Biochemist: The target is a PIN domain ribonuclease protein, or possibly one domain of it, from an unclassified Candidatus Bathyarchaeota.

Its sequence is: MLILDASAFIMGYEPSNIKTKQFSVPSVLRELIPESTPWIRFMIALEGCLLQVQAPTESYLKEVEKASVKVGEGKKLSDTDRDILALALELKDRGKEPVIVSDDYSIQNIAESKGIRYISLSTLGIRYLLKRTLYCPACYRRYPSSYISETCRVCGTKLRRRTTRKTLATRGEKGE

The starting minibinder, 64 residues long, is: SPTYEEKISRLQAIIDELEEALAKAEKKGDEDSAREVDHLIVVASMFKHRVERLNEEALAAAAQ

Here is the predicted structure of the unmutated complex.
Amino acid sequence: MLILDASAFIMGYEPSNIKTKQFSVPSVLRELIPESTPWIRFMIALEGCLLQVQAPTESYLKEVEKASVKVGEGKKLSDTDRDILALALELKDRGKEPVIVSDDYSIQNIAESKGIRYISLSTLGIRYLLKRTLYCPACYRRYPSSYISETCRVCGTKLRRRTTRKTLATRGEKGE
Amino acid sequence: SPTYEEKISRLQAIIDELEEALAKAEKKGDEDSAREVDHLIVVASMFKHRVERLNEEALAAAAQ
């Protein structure tokens, strides 16, 4: 079972290609801009009965906070990141086999410390993120090519297109 | 929690909104947006069909 954060939906995750049960948390939905393409992807998967949204219980949030302090990642985690890790830990304790989908190193480090499995976005076939991405030249925020607006949601600067590197998840012969 | 029939209705509403967005993107000549929106219509339609099938299965099971 896969645990999805906001980046999966922002980067153009295609839930129809994955048959494994998928989970997210309410705080991910709250991070998505209403009526944006990532939000629409989330809603299609939710209403299509492929994605379940479940809030973690408080005890698992406390467990994640302790783990984040131990590995020095506590200041780098958002509340949404904590919710994702806590849900994954709760599902693991219930005898499930959760897999967090994230490229965030802080999430990955805490998941590793708690024995929670994780995979990169590219492992789900989000390799199309390497074709085109949008970025704000003023504040350097990144947007998926599916982002409908032409402007940065933070500063209003017109977005520019660039190719993102593909080295996120694979062993390879890279001269990078 | 929403019934399958409510989910089907919500998916149709999403499809209807996407069809409007597709028409706007085509009118503006924004081929990248039009392609992405058209793909989302296909995906939403596939999920709507999936939920319709789940509803039929649930009704059949309840009849036993």

Where does it sit?

Structural biologist: Two binder helices lie against a mostly helical stretch of the target, from Glu35 to Leu50, with the target's Glu14 on a nearby loop. All structures and outcomes here are computed rather than measured, so real binding may differ.

Biochemist: The first step gives the binder glutamate in place of Lys7, histidine in place of Met46 and lysine in place of Arg50. What happens?

Structural biologist: Lys7 touches target Cys49 and forms a salt bridge with Glu47. Met46 has no steady partner, and Arg50 hydrogen-bonds to the target's Gly48 backbone. The predicted loss is large, with no reliable placement of the binder. Glutamate may repel Glu47, but the mutations aren't separated.

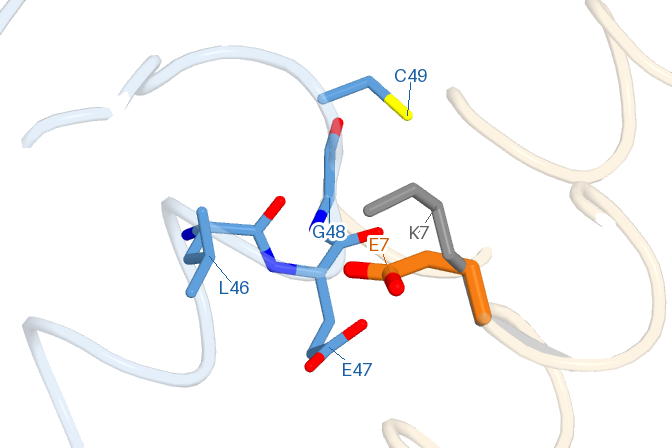
Glutamate in place of Lys7, overlaid on the earlier pose near target Glu47 and Cys49, with the old side chain gray, the new orange and target residues blue. Here and below, any dashes link polar atoms that lie close in one sampled model; the discussion ignores those that don't recur across predictions.

Biochemist: What about arginine in place of Lys7, glutamine in place of Leu11 and tryptophan in place of Glu36?

Structural biologist: Lys7 and Leu11 both meet target Glu47, while Glu36 touches target Thr37 and pairs with Arg41. The calculation strongly disfavors this set and finds no convincing arrangement. Arginine keeps its position's charge, so losing Leu11's nonpolar surface or Glu36's salt bridge may matter more.

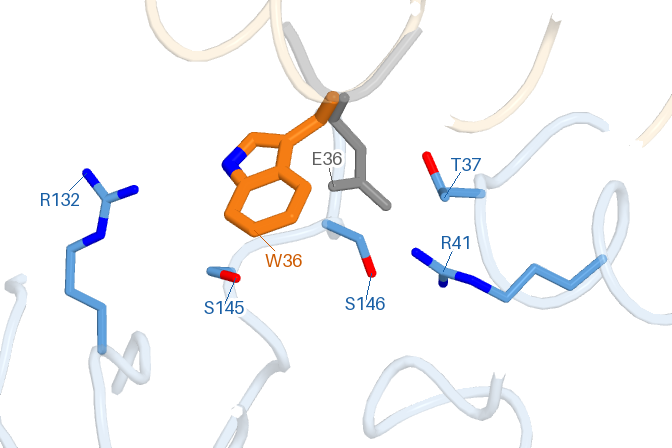
Tryptophan in place of Glu36, overlaid on the earlier pose near target Thr37 and Arg41.

Biochemist: And threonine in place of Lys7, tryptophan in place of Val43 and aspartate in place of Arg50?

Structural biologist: Lys7 and Arg50 hold target Glu47 and Gly48, and Val43 grazes target Glu14 and Ile44. Predicted affinity decreases sharply, and the binder's position becomes uncertain. Removing two positive charges near Glu47 could contribute, as could tryptophan's bulk.

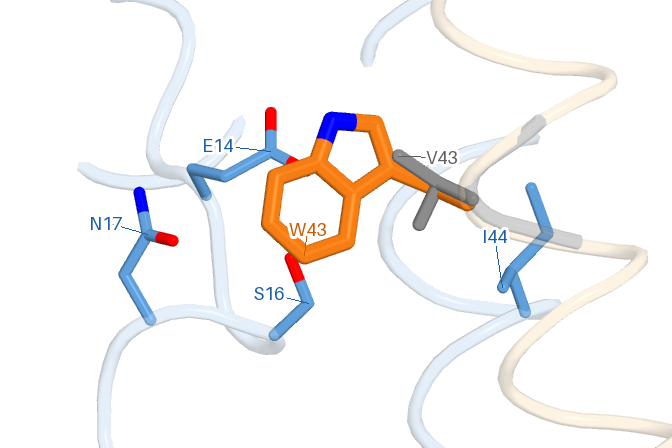
Tryptophan in place of Val43, overlaid on the earlier pose near target Glu14 and Ile44.

Biochemist: Next come glutamine in place of Asp32, tryptophan in place of Leu40 and leucine in place of Ala44.

Structural biologist: Asp32 has no lasting contact, Leu40 brushes target Thr37, Ile40, Arg41 and Ile44, and Ala44 rests on that same Ile44. Together they are predicted to destabilize the complex greatly. No dependable pose emerges, perhaps because two larger side chains crowd the target helix.

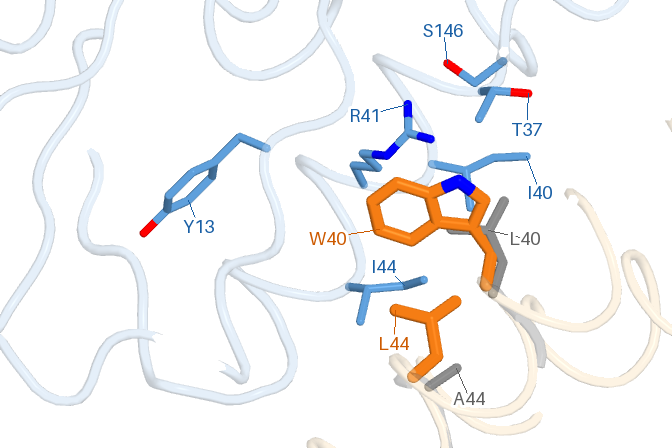
Tryptophan in place of Leu40 and leucine in place of Ala44, overlaid on the earlier pose near target Ile40 and Ile44.

Biochemist: What does glycine in place of Val51 do alone?

Structural biologist: Val51, in the second helix, covers target Gly48. This is a large predicted loss, leaving the docking unresolved. Glycine probably both removes that packing and loosens the helix. The start remains the best design so far.

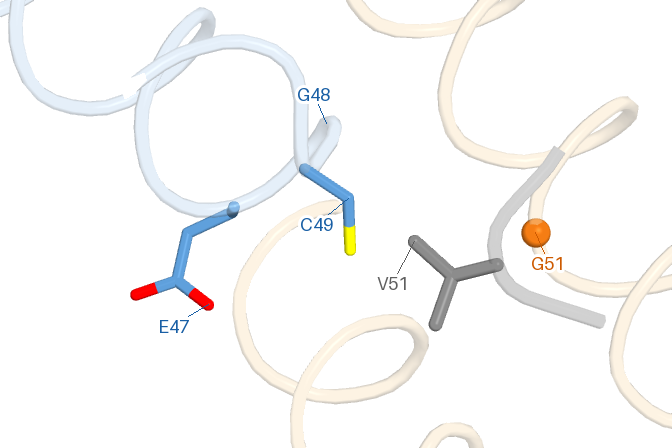
Glycine in place of Val51, near target Glu47, Gly48 and Cys49.

Biochemist: And methionine in place of Ala21?

Structural biologist: Ala21, in the first helix, makes no consistent contact. Predicted affinity increases. Methionine reaches target Ile40, and binder Leu40 now settles against target Thr37. The longer side chain likely buries nonpolar surface that alanine cannot reach. Met21 is carried forward.

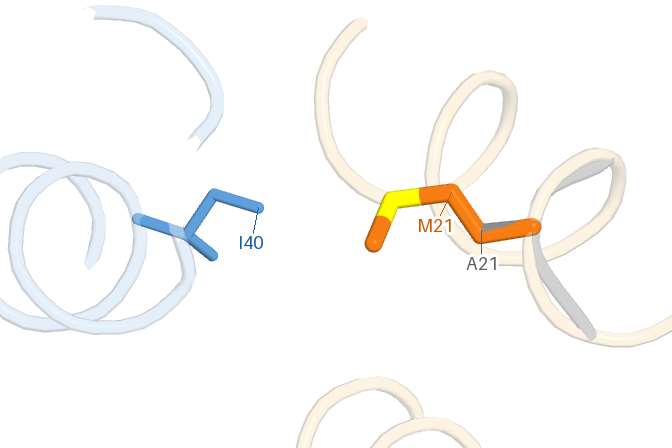
Methionine in place of Ala21, near target Ile40, with the old binder overlaid on the new pose.

Biochemist: On that design, how does isoleucine in place of Leu40 fare?

Structural biologist: Leu40 lies against target Thr37, and the swap is strongly disfavored by the calculation. Isoleucine touches both Thr37 and Arg41, but binder Lys7 loses its packing against target Glu47, as does binder Ile14 against target Met43. Branching nearer the backbone may disturb how the helices sit.

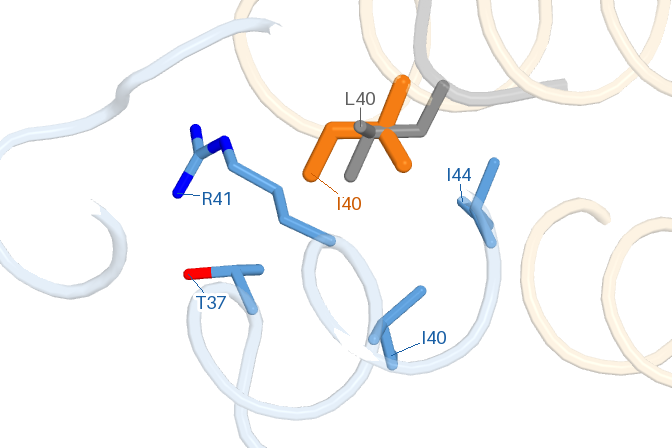
Isoleucine in place of Leu40, near target Thr37 and Arg41.

Biochemist: What about leucine in place of Glu17?

Structural biologist: Glu17 sits close to another negative charge, the target's Glu35. The mutation is predicted to stabilize the complex. Leucine leans on Glu35, probably trading repulsion for packing. Leu17 joins Met21 in the best design so far.

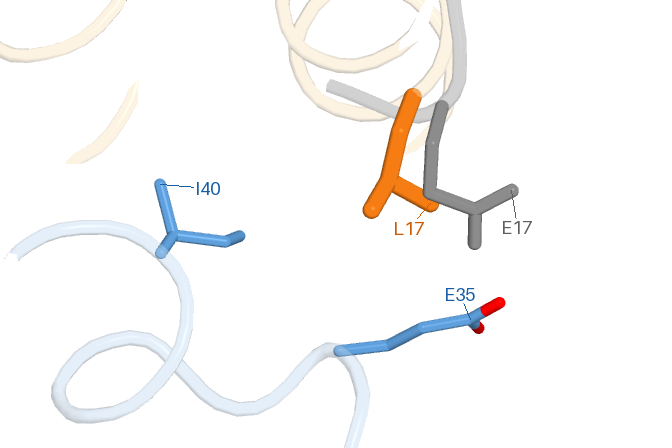
Leucine in place of Glu17, near target Glu35 and Ile40.

Biochemist: And proline in place of Arg50?

Structural biologist: Arg50 supplies the hydrogen bond to target Gly48. Predicted affinity decreases steeply. Proline finds no steady partner, the binder shifts, and Lys7 loses its packing and salt bridge with target Glu47. Lacking a backbone amide hydrogen, proline probably distorts the second helix.

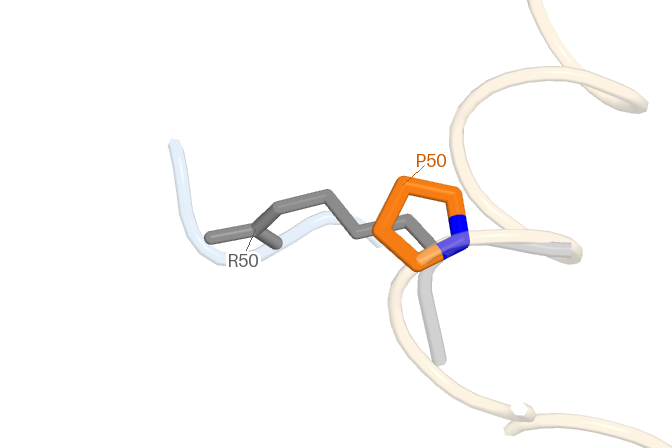
Proline in place of Arg50, with the old binder overlaid on the new pose.

Biochemist: What comes of glutamate in place of the binder's Arg35?

Structural biologist: Arg35 has no regular contact with the target, and predicted affinity is essentially unchanged. Glutamate has none either, which may be why reversing the charge is tolerated. Arg35 stays.

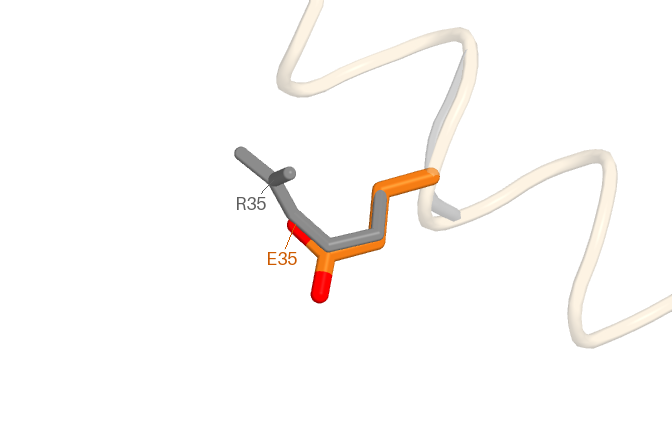
Glutamate in place of Arg35, with the old binder overlaid on the new pose.

Biochemist: How about serine in place of Arg50?

Structural biologist: Again the old contact is the bond to target Gly48. The calculation has no clear preference, so arginine is retained. Serine makes no lasting contact, and the pose moves. That suggests the bond is dispensable, and that proline's cost comes from its effect on the backbone.

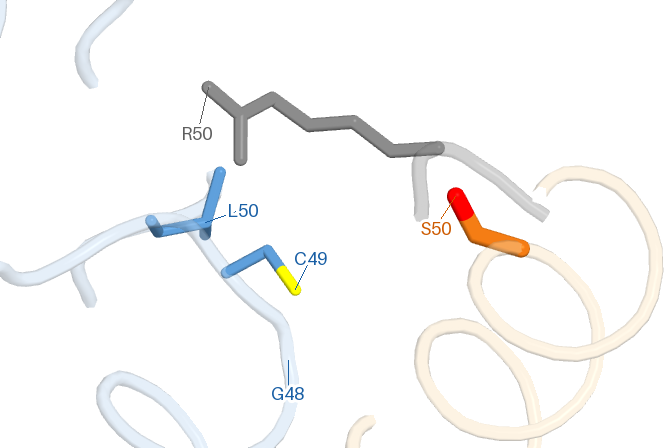
Serine in place of Arg50, near target Gly48, Cys49 and Leu50.

Biochemist: The next step combines leucine in place of Ile14, arginine in place of Glu20 and alanine in place of Phe47.

Structural biologist: Ile14 contacts target Met43 and Ile44, Glu20 has no steady partner, and Phe47 spans target Ser16, Ile44, Gly48 and Leu50. The result is a predicted gain, and all three are carried forward. The binder repositions, with Leu14 adding target Trp39 to the earlier contacts. Arg20 remains unengaged, and Ala47 only skims Ile44 and Gly48. Removing the ring may let leucine fit more closely, but no single mutation can take the credit.

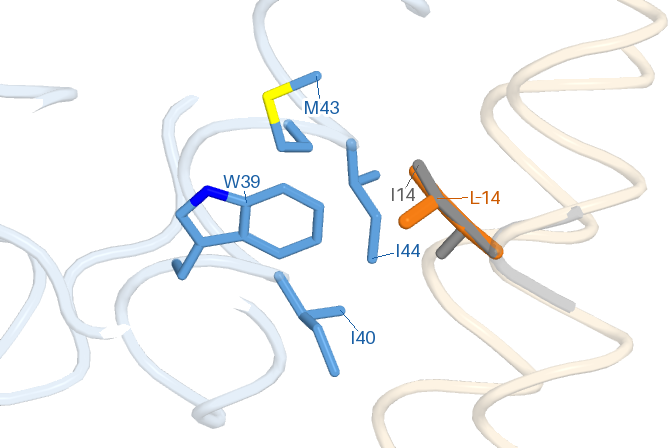
Leucine in place of Ile14, near target Trp39, Met43 and Ile44.

Biochemist: Then isoleucine in place of Lys7, histidine in place of Leu17 and arginine in place of Met21?

Structural biologist: Lys7 now bonds to the target's Leu46 backbone as well as engaging Glu47 and Cys49. Leu17 touches target Glu35 and shares target Ile40 with Met21. A large predicted loss follows. In a shifted pose, Ile7 keeps only packing against Glu47, His17 hardly reaches Glu35, and Arg21 bonds to Glu35's backbone. Binder Leu14 loses target Trp39 and Met43, and Leu40 loses target Thr37. Likely the chemistry is mismatched at both ends, nonpolar beside a charge and polar beside Ile40.

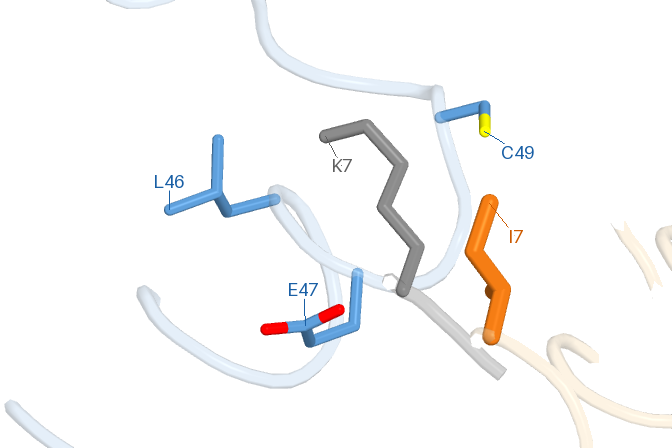
Isoleucine in place of Lys7, near target Leu46, Glu47 and Cys49.

Biochemist: What about arginine in place of Lys7 by itself?

Structural biologist: Lysine's target partners are Leu46, Glu47 and Cys49. Predicted affinity holds about level, and Lys7 stays. Arginine preserves all those interactions, so either long, positive side chain seems suitable. This hints that the other mutations drive the second step's predicted loss, although the background differs.

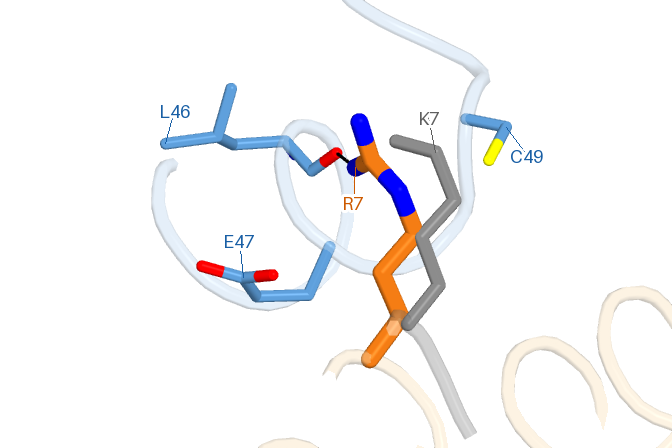
Arginine in place of Lys7, near target Leu46, Glu47 and Cys49.

Biochemist: And tyrosine in place of His39?

Structural biologist: His39 touches and hydrogen-bonds to target Glu14. There is neither a clear predicted gain nor a loss, so histidine remains. The binder shifts, tyrosine brushes target Glu14 and Asn17, and binder Val43 gains packing against Glu14, possibly offsetting the missing bond.

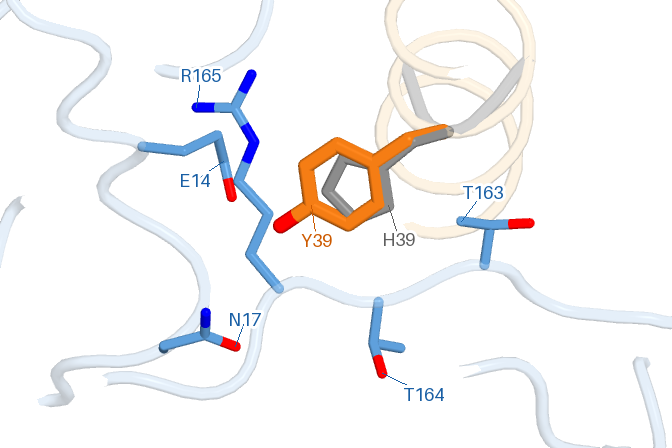
Tyrosine in place of His39, near target Glu14 and Asn17, with the old binder overlaid on the new pose.

Biochemist: Suppose tyrosine in place of His39 comes with histidine in place of Arg10 and threonine in place of Ala47?

Structural biologist: His39 bonds to target Glu14, Arg10 forms a salt bridge with target Glu47, and Ala47 skims target Ile44 and Gly48. The calculation is roughly neutral, and none is kept. His10 hydrogen-bonds to Glu47, Thr47 meets Ile44, and Tyr39 and Val43 behave as in the previous step. Lys7 loses its backbone bond and salt bridge, and binder Leu54 leaves target Cys49. New contacts may compensate, but they don't fully explain why losing both bridges to Glu47 costs so little.

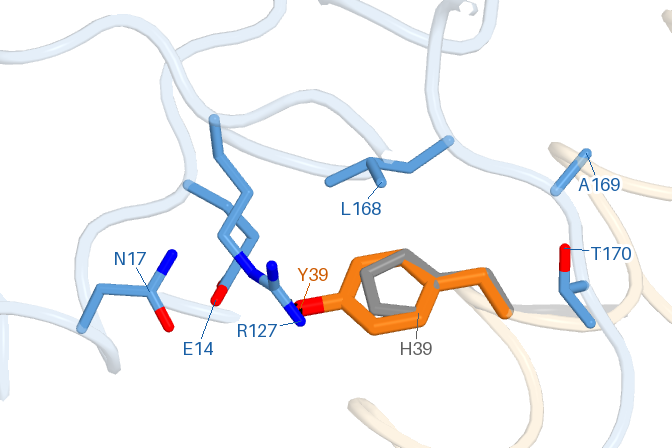
Tyrosine in place of His39, near target Glu14, Asn17 and Arg127, with the old binder overlaid on the new pose.

Biochemist: Which design is best overall?

Structural biologist: The one carrying Leu14, Leu17, Arg20, Met21 and Ala47, a large predicted gain over the start, with a confidently modelled interface.

Its sequence is: SPTYEEKISRLQALIDLLERMLAKAEKKGDEDSAREVDHLIVVASMAKHRVERLNEEALAAAAQ

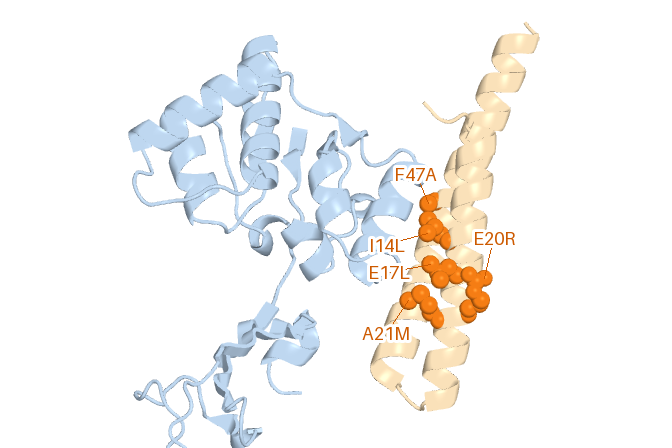
The whole final complex, with the target pale blue, the binder pale orange and side chains that differ from the start as orange spheres.

Biochemist: So what does this target want from a binder?

Structural biologist: The predictions favor a nonpolar face on the first helix: Leu14 against target Trp39, Met43 and Ile44, and Leu17, Leu18 and Met21 around target Ile40. Beside it, they favor lysine or arginine at position 7 facing target Glu47, supported by Arg10 and Leu11.

On the second helix, the favored design pairs Glu36 with target Arg41 and sets Leu40, a small Ala44 and Val51 against target Thr37, Ile44 and Gly48, respectively. Binder positions 35, 39, 47 and 50 allow some variation.

The calculations argue against a negative charge near target Glu35, isoleucine at binder position 40, proline at 50 and glycine at 51. More tentatively, since these changes come only in combinations, they discourage losing the positive charge at 7, adding bulk at 40, 43 and 44, and putting polar side chains at 17 and 21.